# Reading substitutions in an antibody Fv against bacterial acylphosphatase

The target is a bacterial acylphosphatase: METRCYTVTGRVQGVGFRFTARQTARKLEIKGWVRNNPDGSVTVLAHAERHALDALESFLQRGPYGARVDGVDVEIVENTDVGEEFHVRH

The starting Fv, numbered sequentially along each of VH and VL: VH: EVKLQESGPSLVKPSQTLSLTCSVTGDSITSGSWSWIRQFPGNRLEYMGFVNKNGKAIYNPSLKSRISITRDTSKNQYYLDLNSVTTEDTAVYYCANKSLGYWGQGTTVTVSS VL: DIELTQSPATLSVTPGNSVSISCRASQSVELAPDLIMLFWYQQKSHESPRLLIKYRNQLLSGIPSRFSGSGSGTDFTLSINSVETEDLAVYFCQQRLTVIGTFGGGTKLEIK

In silico complex, binder last:
Amino acid sequence: METRCYTVTGRVQGVGFRFTARQTARKLEIKGWVRNNPDGSVTVLAHAERHALDALESFLQRGPYGARVDGVDVEIVENTDVGEEFHVRH
Amino acid sequence: EVKLQESGPSLVKPSQTLSLTCSVTGDSITSGSWSWIRQFPGNRLEYMGFVNKNGKAIYNPSLKSRISITRDTSKNQYYLDLNSVTTEDTAVYYCANKSLGYWGQGTTVTVSS
Amino acid sequence: DIELTQSPATLSVTPGNSVSISCRASQSVELAPDLIMLFWYQQKSHESPRLLIKYRNQLLSGIPSRFSGSGSGTDFTLSINSVETEDLAVYFCQQRLTVIGTFGGGTKLEIK
């Protein structure tokens, strides 16, 4: 179990990214959240087993139809409250 | 241990392109993301942009029309090109990893006639 | 655009005394309730910046315990207890809530 903070860059807002990420994360039983950032990027905070996080990361690299993902950066974070479910955060 | 070293000209004339090289040792540049930061006279720091693991660059919007960051994985180097410079681009230029835990020593570039 | 305003611009201190350096953000830099995207750097003369503190209050390995970070909302503080002569430097805050992070204008610490 670990917590990853993903930063997704590109044309990734206004394309259903957050809702599709939530769908994917819930199917993988990942806890955390996704939010749009003021600079046009998307942040995904995710807590799960590594194999589930790797699967989520593959989705983030592709993005939903209509998105253009320029990059996915990851940081391992500690002491972060991820809650019990996966939510869209505003 | 990751080490970064800037190289390039110290004097550039206005309207020219400023070109700098960062040489990276102790890690492959394909395993991380790599940044350029500059520091103006008077200490102000500006994050210029970075090249990510996929070879894509993300730029400070204030520089987007003038800046290019590229890499050469065979030489383990990455580059800054800043077009159409003015005296306001006079600064110390640093390369650094994206986490900003490792920095080069910096190279001073003066833009002057 | 998230602007960071540091104060004071310069301060002087006698060794052994304590100081505080302020960094005020134009908006919140909180990514999550316990994950504050605010970072502190030390830059000594003729050197590159050195990362001191991550995520508001997490000291990097090798940084003396006399350094600490605190704050909430938009107001953050770097504190140095019992300042030493080696602490002569310029100190910067940085936010990383945006992909292209921004820096404060710096605070120069002078030692009397």

Every structure and effect described here comes from a computed assessment of the interface, not from measurement.

## 1. VL I100S

VL Ile100, in CDR-L3, only grazes target Asp39. Carrying I100S, the Fv is probably a far weaker binder than the starting design, which remains the current lead. The mutant cannot be placed reliably on the target. So faint a contact hardly explains this, and the isoleucine may instead support its own loop.

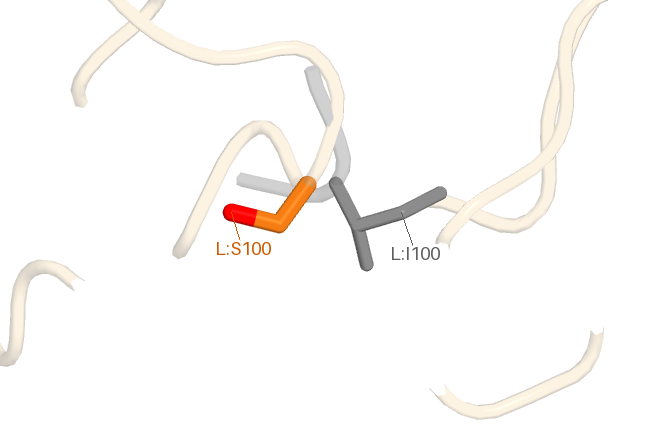
VL I100S, with the old side chain gray and the new one orange; target residues, blue in close-ups, are too distant to appear. Here and below, any dashes link polar atoms that lie close in one sampled model; a bond that most other predictions lack is treated as absent in the text.

## 2. VH S33N + VL Y55F

VH Ser33 in CDR-H1 hydrogen-bonds to target Asp73, while VL Tyr55 in CDR-L2 brushes target Glu75 and Val77. Once S33N + Y55F is in the sequence, predicted affinity is lower. No dependable binding geometry emerges. The longer asparagine might spoil the hydrogen bond, or the tyrosine hydroxyl might matter, but the pair does not separate these possibilities.

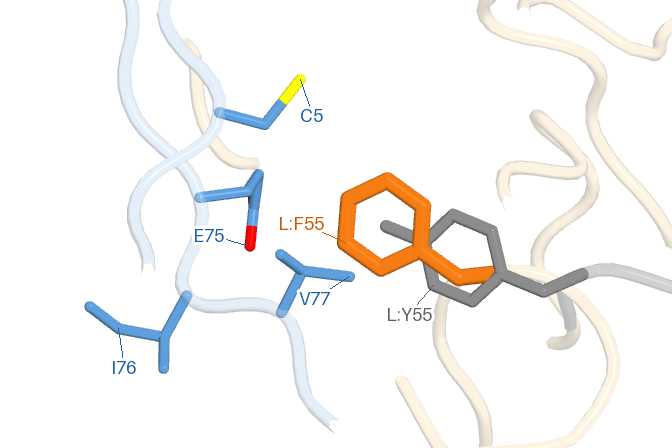
VL Y55F beside target Cys5, Glu75, Ile76 and Val77.

## 3. VL I100K

VL Ile100, at the fringe of target Asp39, now becomes lysine. With I100K, the Fv is expected to bind far less tightly than the current lead. Its placement is uncertain, so there is no evidence that lysine pairs with the aspartate. Both a small polar residue and a long charged one do poorly, suggesting a need for hydrophobic bulk.

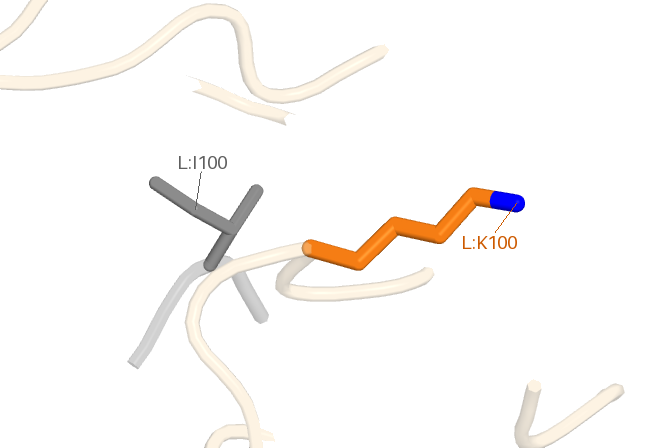
VL I100K laid onto the earlier design's pose, with no target residue near enough to draw.

## 4. VH F50W + VL A32V

VH Phe50 in CDR-H2 lightly touches target Asp73, and VL Ala32 in CDR-L1 rests against target Trp33. When F50W + A32V is present, the modelled hold on the target loosens greatly. The mutant has no trustworthy arrangement from which to read contacts. Both substitutions add bulk, so crowding at either site is plausible.

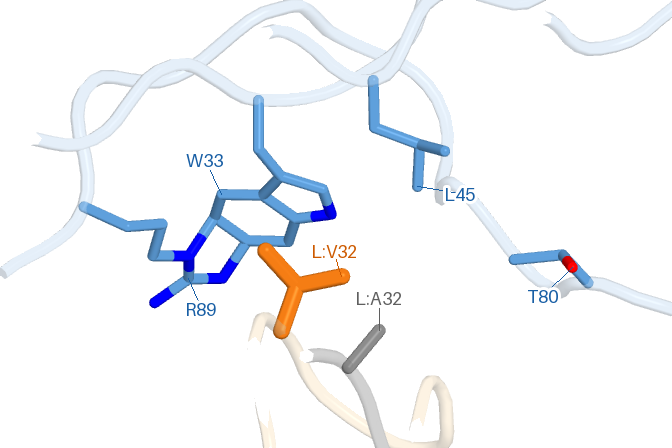
VL A32V with target Trp33, Leu45, Thr80 and Arg89.

## 5. VL L31M

VL Leu31 in CDR-L1 lies against target Trp33, Arg35 and Thr43, and its backbone hydrogen-bonds to target Arg89. On evaluation, L31M is predicted to bind far more strongly, and it becomes the current lead.

Methionine keeps that packing, reaches target Asn37 and moves the backbone bond to target Arg35. Elsewhere, VH Lys56 gains a salt bridge with target Asp70, the VL Glu30 backbone bonds to target Arg35, and VL Ala32 meets target Arg89, although VL Leu35 leaves target Val77. A flexible, unbranched hydrophobic chain probably fits these strands better and lets the whole Fv settle differently.

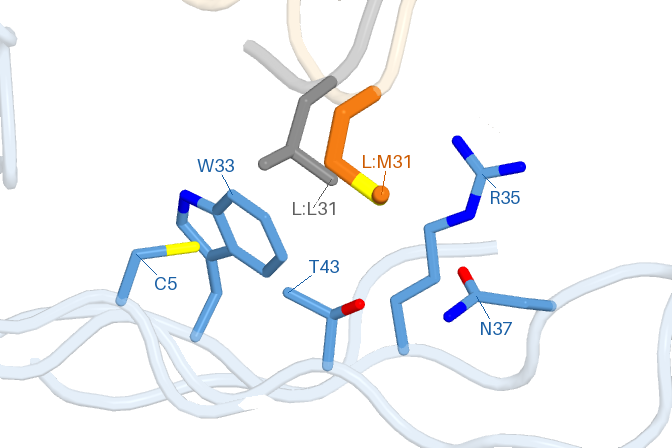
VL L31M among target Cys5, Trp33, Arg35, Asn37 and Thr43.

## 6. VL D34N + VL L35F

Further along CDR-L1, VL Asp34 contacts target Thr80 and Asp81, hydrogen-bonding to the latter's backbone, and VL Leu35 leans on target Trp33. D34N + L35F is likely an improvement in predicted binding, and both substitutions are carried forward.

VL Asn34 makes no lasting contact, but VL Phe35 spreads across target Cys5, Trp33, Leu45, Val77 and Thr80. VL Pro33 also meets target Arg89. The ring appears to cover this largely hydrophobic patch better than leucine does. Removing a negative charge beside target Asp81 could help too, so neither substitution gets sole credit.

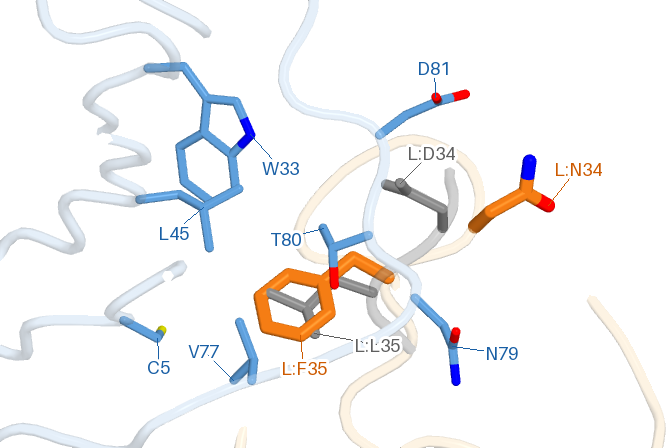
VL D34N + VL L35F with target Cys5, Trp33, Leu45, Val77, Asn79, Thr80 and Asp81.

## 7. VL Y55D

In the current lead, VL Tyr55 sits against target Val77. Carrying Y55D, the Fv is predicted to be a much weaker binder. Aspartate finds no steady partner, and VL Pro33 loses target Arg89. The likely cost is trading an aromatic surface for a short, charged group near a valine and the acidic target Glu75.

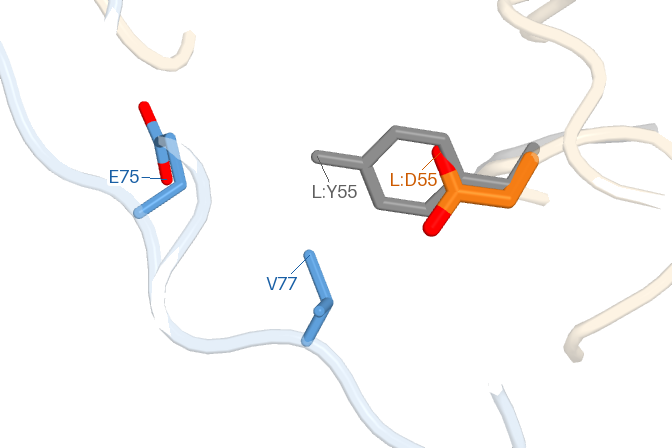
VL Y55D near target Glu75 and Val77.

## 8. VL I100K

Lysine is tried again at VL Ile100, which still only skims target Asp39, this time alongside the altered CDR-L1. Once I100K is in the sequence, computed affinity is far lower. Again no reliable complex emerges, so the gains in CDR-L1 apparently cannot replace whatever the isoleucine provides.

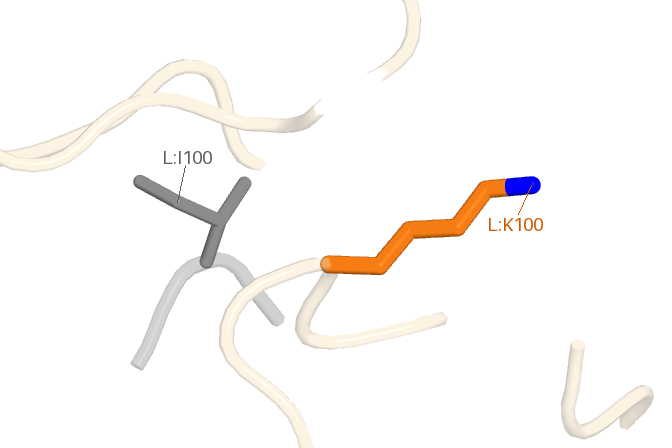
VL I100K, with no target residue close enough to show.

## 9. VL L97V

VL Leu97 in CDR-L3 makes only glancing contact with target Arg35, Asn37 and Pro38. With L97V, the Fv is expected to bind more tightly, and this mutant becomes the current lead.

Valine settles against target Pro38, while the backbones of VL Glu30 and Met31 lose their hydrogen bonds to target Arg35. The shorter, beta-branched side chain may fit the proline ring well enough to outweigh those losses.

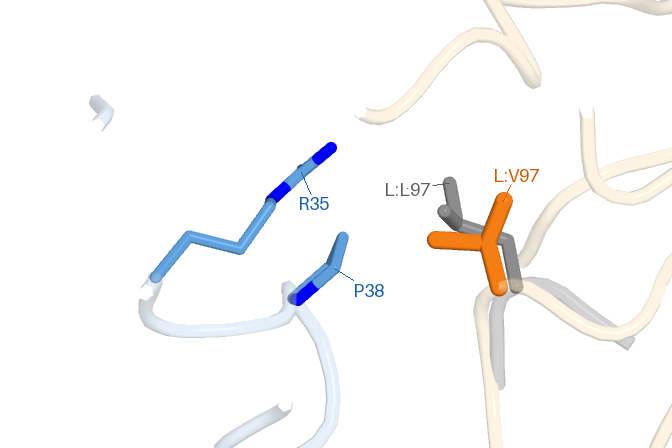
VL L97V beside target Arg35 and Pro38.

## 10. VH N52K + VL K54L

VH Asn52 in CDR-H2 hydrogen-bonds to the backbone of target Asp70, whereas framework residue VL Lys54 has no consistent target contact. When N52K + K54L is present, the predicted grip loosens sharply. The mutant's position on the target is unresolved. Lysine may be too long to reproduce the asparagine's bond, though the framework substitution could also disturb nearby loops.

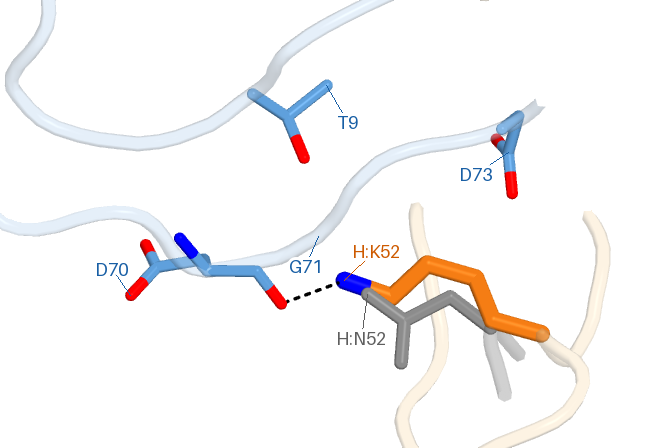
VH N52K with target Thr9, Asp70, Gly71 and Asp73.

## 11. VL M31Y

VL Met31 now nestles against target Trp33, Arg35 and Thr43. Evaluated against the current lead, M31Y is predicted to bind more weakly.

Tyrosine keeps those partners, adds target Asn37 and hydrogen-bonds to target Thr43. Its backbone and that of VL Glu30 also bond to target Arg35. These added contacts do not explain the result, although a rigid ring might fit less comfortably than methionine.

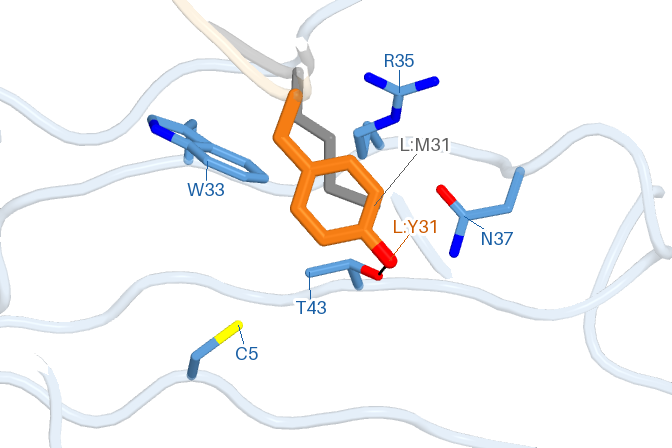
VL M31Y among target Cys5, Trp33, Arg35, Asn37 and Thr43.

## 12. VL R96H

VL Arg96 in CDR-L3 has no persistent contact with the target. R96H is likely a setback for predicted binding. Histidine makes no steady contact either, so direct interactions offer no explanation. Arginine may shape the loop or supply positive charge near an acidic target surface.

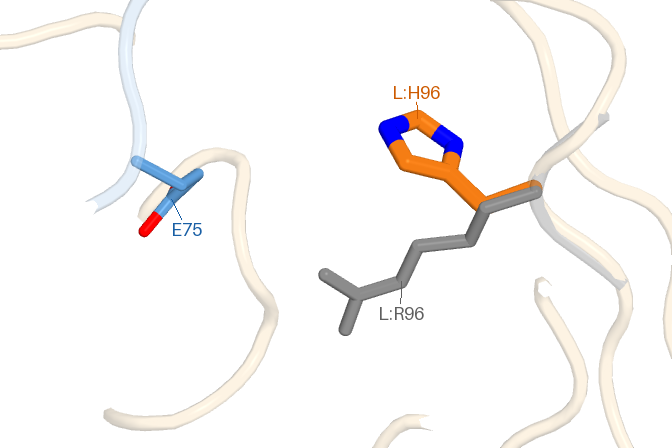
VL R96H with target Glu75.

## 13. VL M31D

Aspartate is next to replace VL Met31, the neighbor of target Trp33, Arg35 and Thr43. Carrying M31D, the Fv is expected to be a far weaker binder than the current lead.

Aspartate still touches target Trp33 and forms a salt bridge with target Arg35, but loses target Thr43. VL Tyr55 gains a hydrogen bond to target Glu75. The salt bridge probably cannot repay the cost of stripping water from a carboxylate and giving up hydrophobic packing.

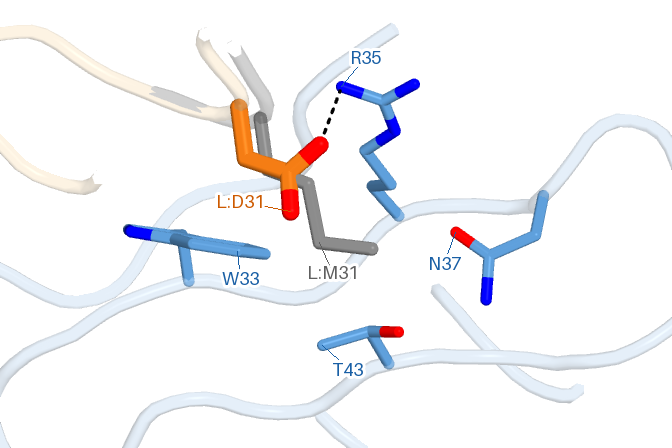
VL M31D with target Trp33, Arg35, Asn37 and Thr43.

## 14. VH N54D + VL V99A

VH Asn54 in CDR-H2 hydrogen-bonds to the backbone of target Asp70, and VL Val99 in CDR-L3 bonds through its own backbone to target Asp39. Once N54D + V99A is in place, modelled affinity is lower.

VL Ala99 keeps its bond, but VH Asp54 turns to target Gln61, and target Asp70 also loses its bond with VH Asn52 and its salt bridge with VH Lys56. VH Phe50 gains packing against target Asp73, while VL Val97 exchanges target Pro38 for a backbone bond to target Asn37. Repulsion from target Asp70 is a plausible cause, though V99A may contribute.

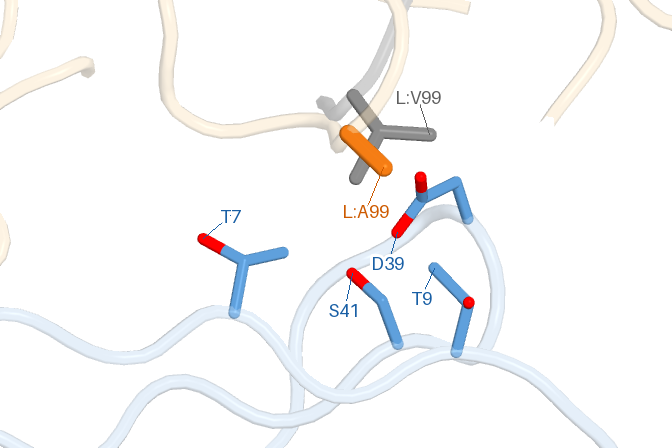
VL V99A near target Thr7, Thr9, Asp39 and Ser41.

## 15. VL A32S

VL Ala32 tucks against target Trp33 and Arg89. With A32S, the Fv is expected to bind about as tightly, and the current lead stays. Serine keeps both contacts and hydrogen-bonds to target Trp33, while the VL Met31 backbone bonds to target Arg89. The new bonds may simply replace ones made with water.

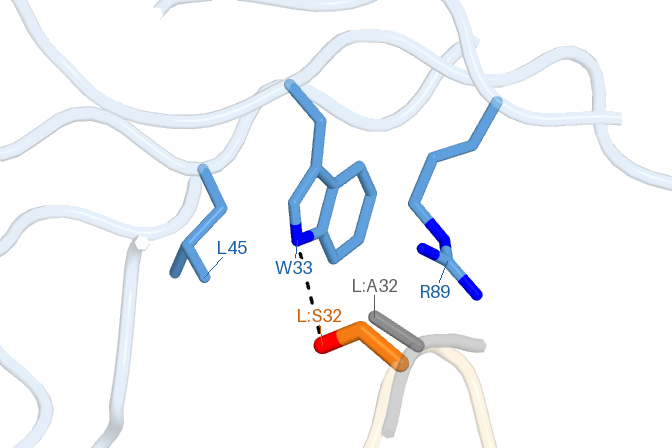
VL A32S beside target Trp33, Leu45 and Arg89.

## 16. VL Q27T + VL E30D

In CDR-L1, VL Gln27 just reaches target Pro38, and VL Glu30 brushes target Arg35. When Q27T + E30D is present, the predicted hold is essentially unchanged, and the pair is not kept. VL Thr27 has no stable contact, and the VL Asp30 backbone bonds to target Arg35. Both side chains seem peripheral, although opposing effects could cancel.

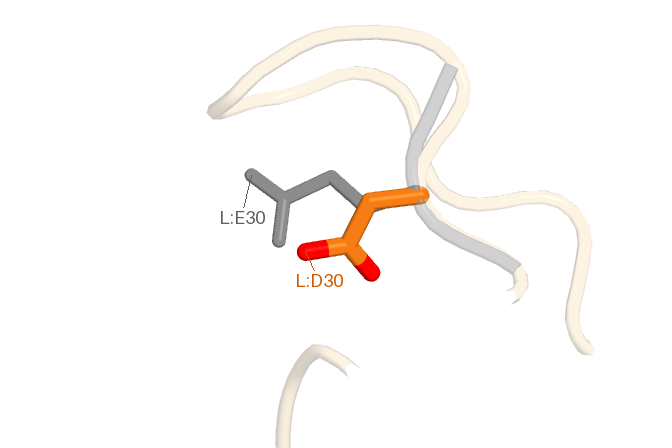
VL E30D, with no target residue within drawing range.

## 17. VH K56A + VL F35W

VH Lys56 in CDR-H2 lies against target Asp70 and forms a salt bridge with it, while VL Phe35 covers target Cys5, Trp33, Leu45 and Val77. On evaluation, K56A + F35W is predicted to bind far more weakly.

Alanine loses contact, and VH Asn52 and Asn54 both release the target Asp70 backbone. Tryptophan trades target Val77 for Thr80, and VL Tyr55 loses that valine too. VH Lys98 gains a salt bridge with target Asp73, and the VL Glu30 and Met31 backbones bond to target Arg35, apparently without compensating. The missing charge, the larger ring or both could be responsible.

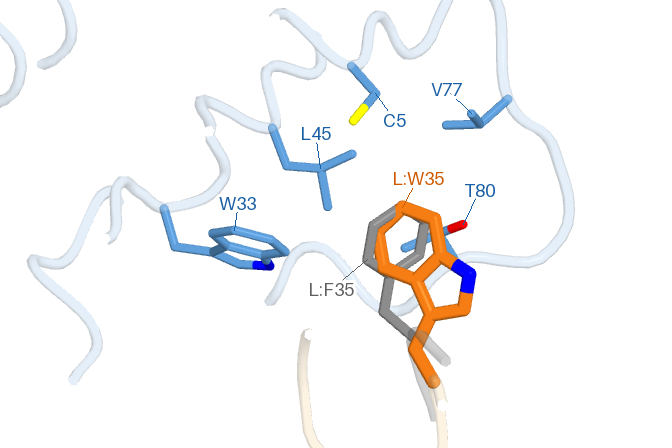
VL F35W among target Cys5, Trp33, Leu45, Val77 and Thr80.

## What this target wants from a binder

The best design carries VL L31M + D34N + L35F + L97V and is predicted to bind far more strongly than the start, with a confidently modelled interface.

Its sequence is: VH: EVKLQESGPSLVKPSQTLSLTCSVTGDSITSGSWSWIRQFPGNRLEYMGFVNKNGKAIYNPSLKSRISITRDTSKNQYYLDLNSVTTEDTAVYYCANKSLGYWGQGTTVTVSS VL: DIELTQSPATLSVTPGNSVSISCRASQSVEMAPNFIMLFWYQQKSHESPRLLIKYRNQLLSGIPSRFSGSGSGTDFTLSINSVETEDLAVYFCQQRVTVIGTFGGGTKLEIK

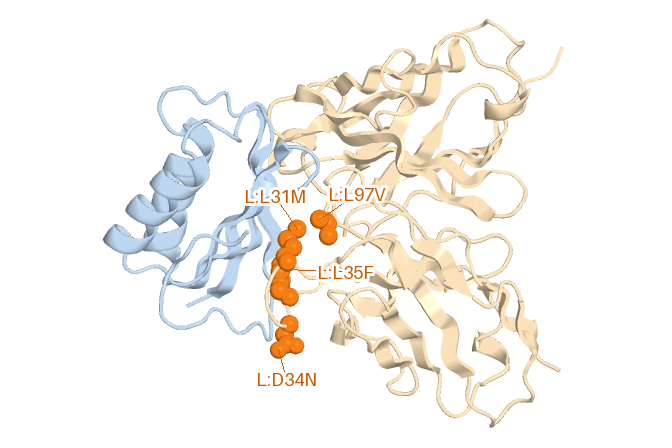
The final complex, with the target pale blue, the Fv pale orange and side chains that differ from the start as orange spheres.

The predictions favor hydrophobic coverage of the strands around target Trp33. That means flexible methionine at VL 31, small alanine or serine at VL 32, and phenylalanine at VL 35, which is tested only with asparagine at VL 34. Nearby they favor aromatic VL Tyr55 against target Val77 and compact VL Val97 against target Pro38. VL Thr98 and the VL Val99 backbone engage target Asp39, and VL Gln58 bonds to the target Glu78 backbone.

On VH, the favored side chains are polar or positive. Asn52, Asn54 and Lys56 surround target Asp70, while VH Ser33 and Lys98 meet target Asp73. Their individual importance is less certain, because every VH substitution comes paired with one in VL.

The predictions argue against aspartate at VL 31 or 55, tyrosine at VL 31 and, more tentatively, extra bulk at VL 32 or 35. They also favor keeping VL Ile100 and Arg96, despite how little either touches the target. Extra hydrogen bonds or salt bridges alone are a poor guide here, since several mutants gain them with no rise in predicted affinity.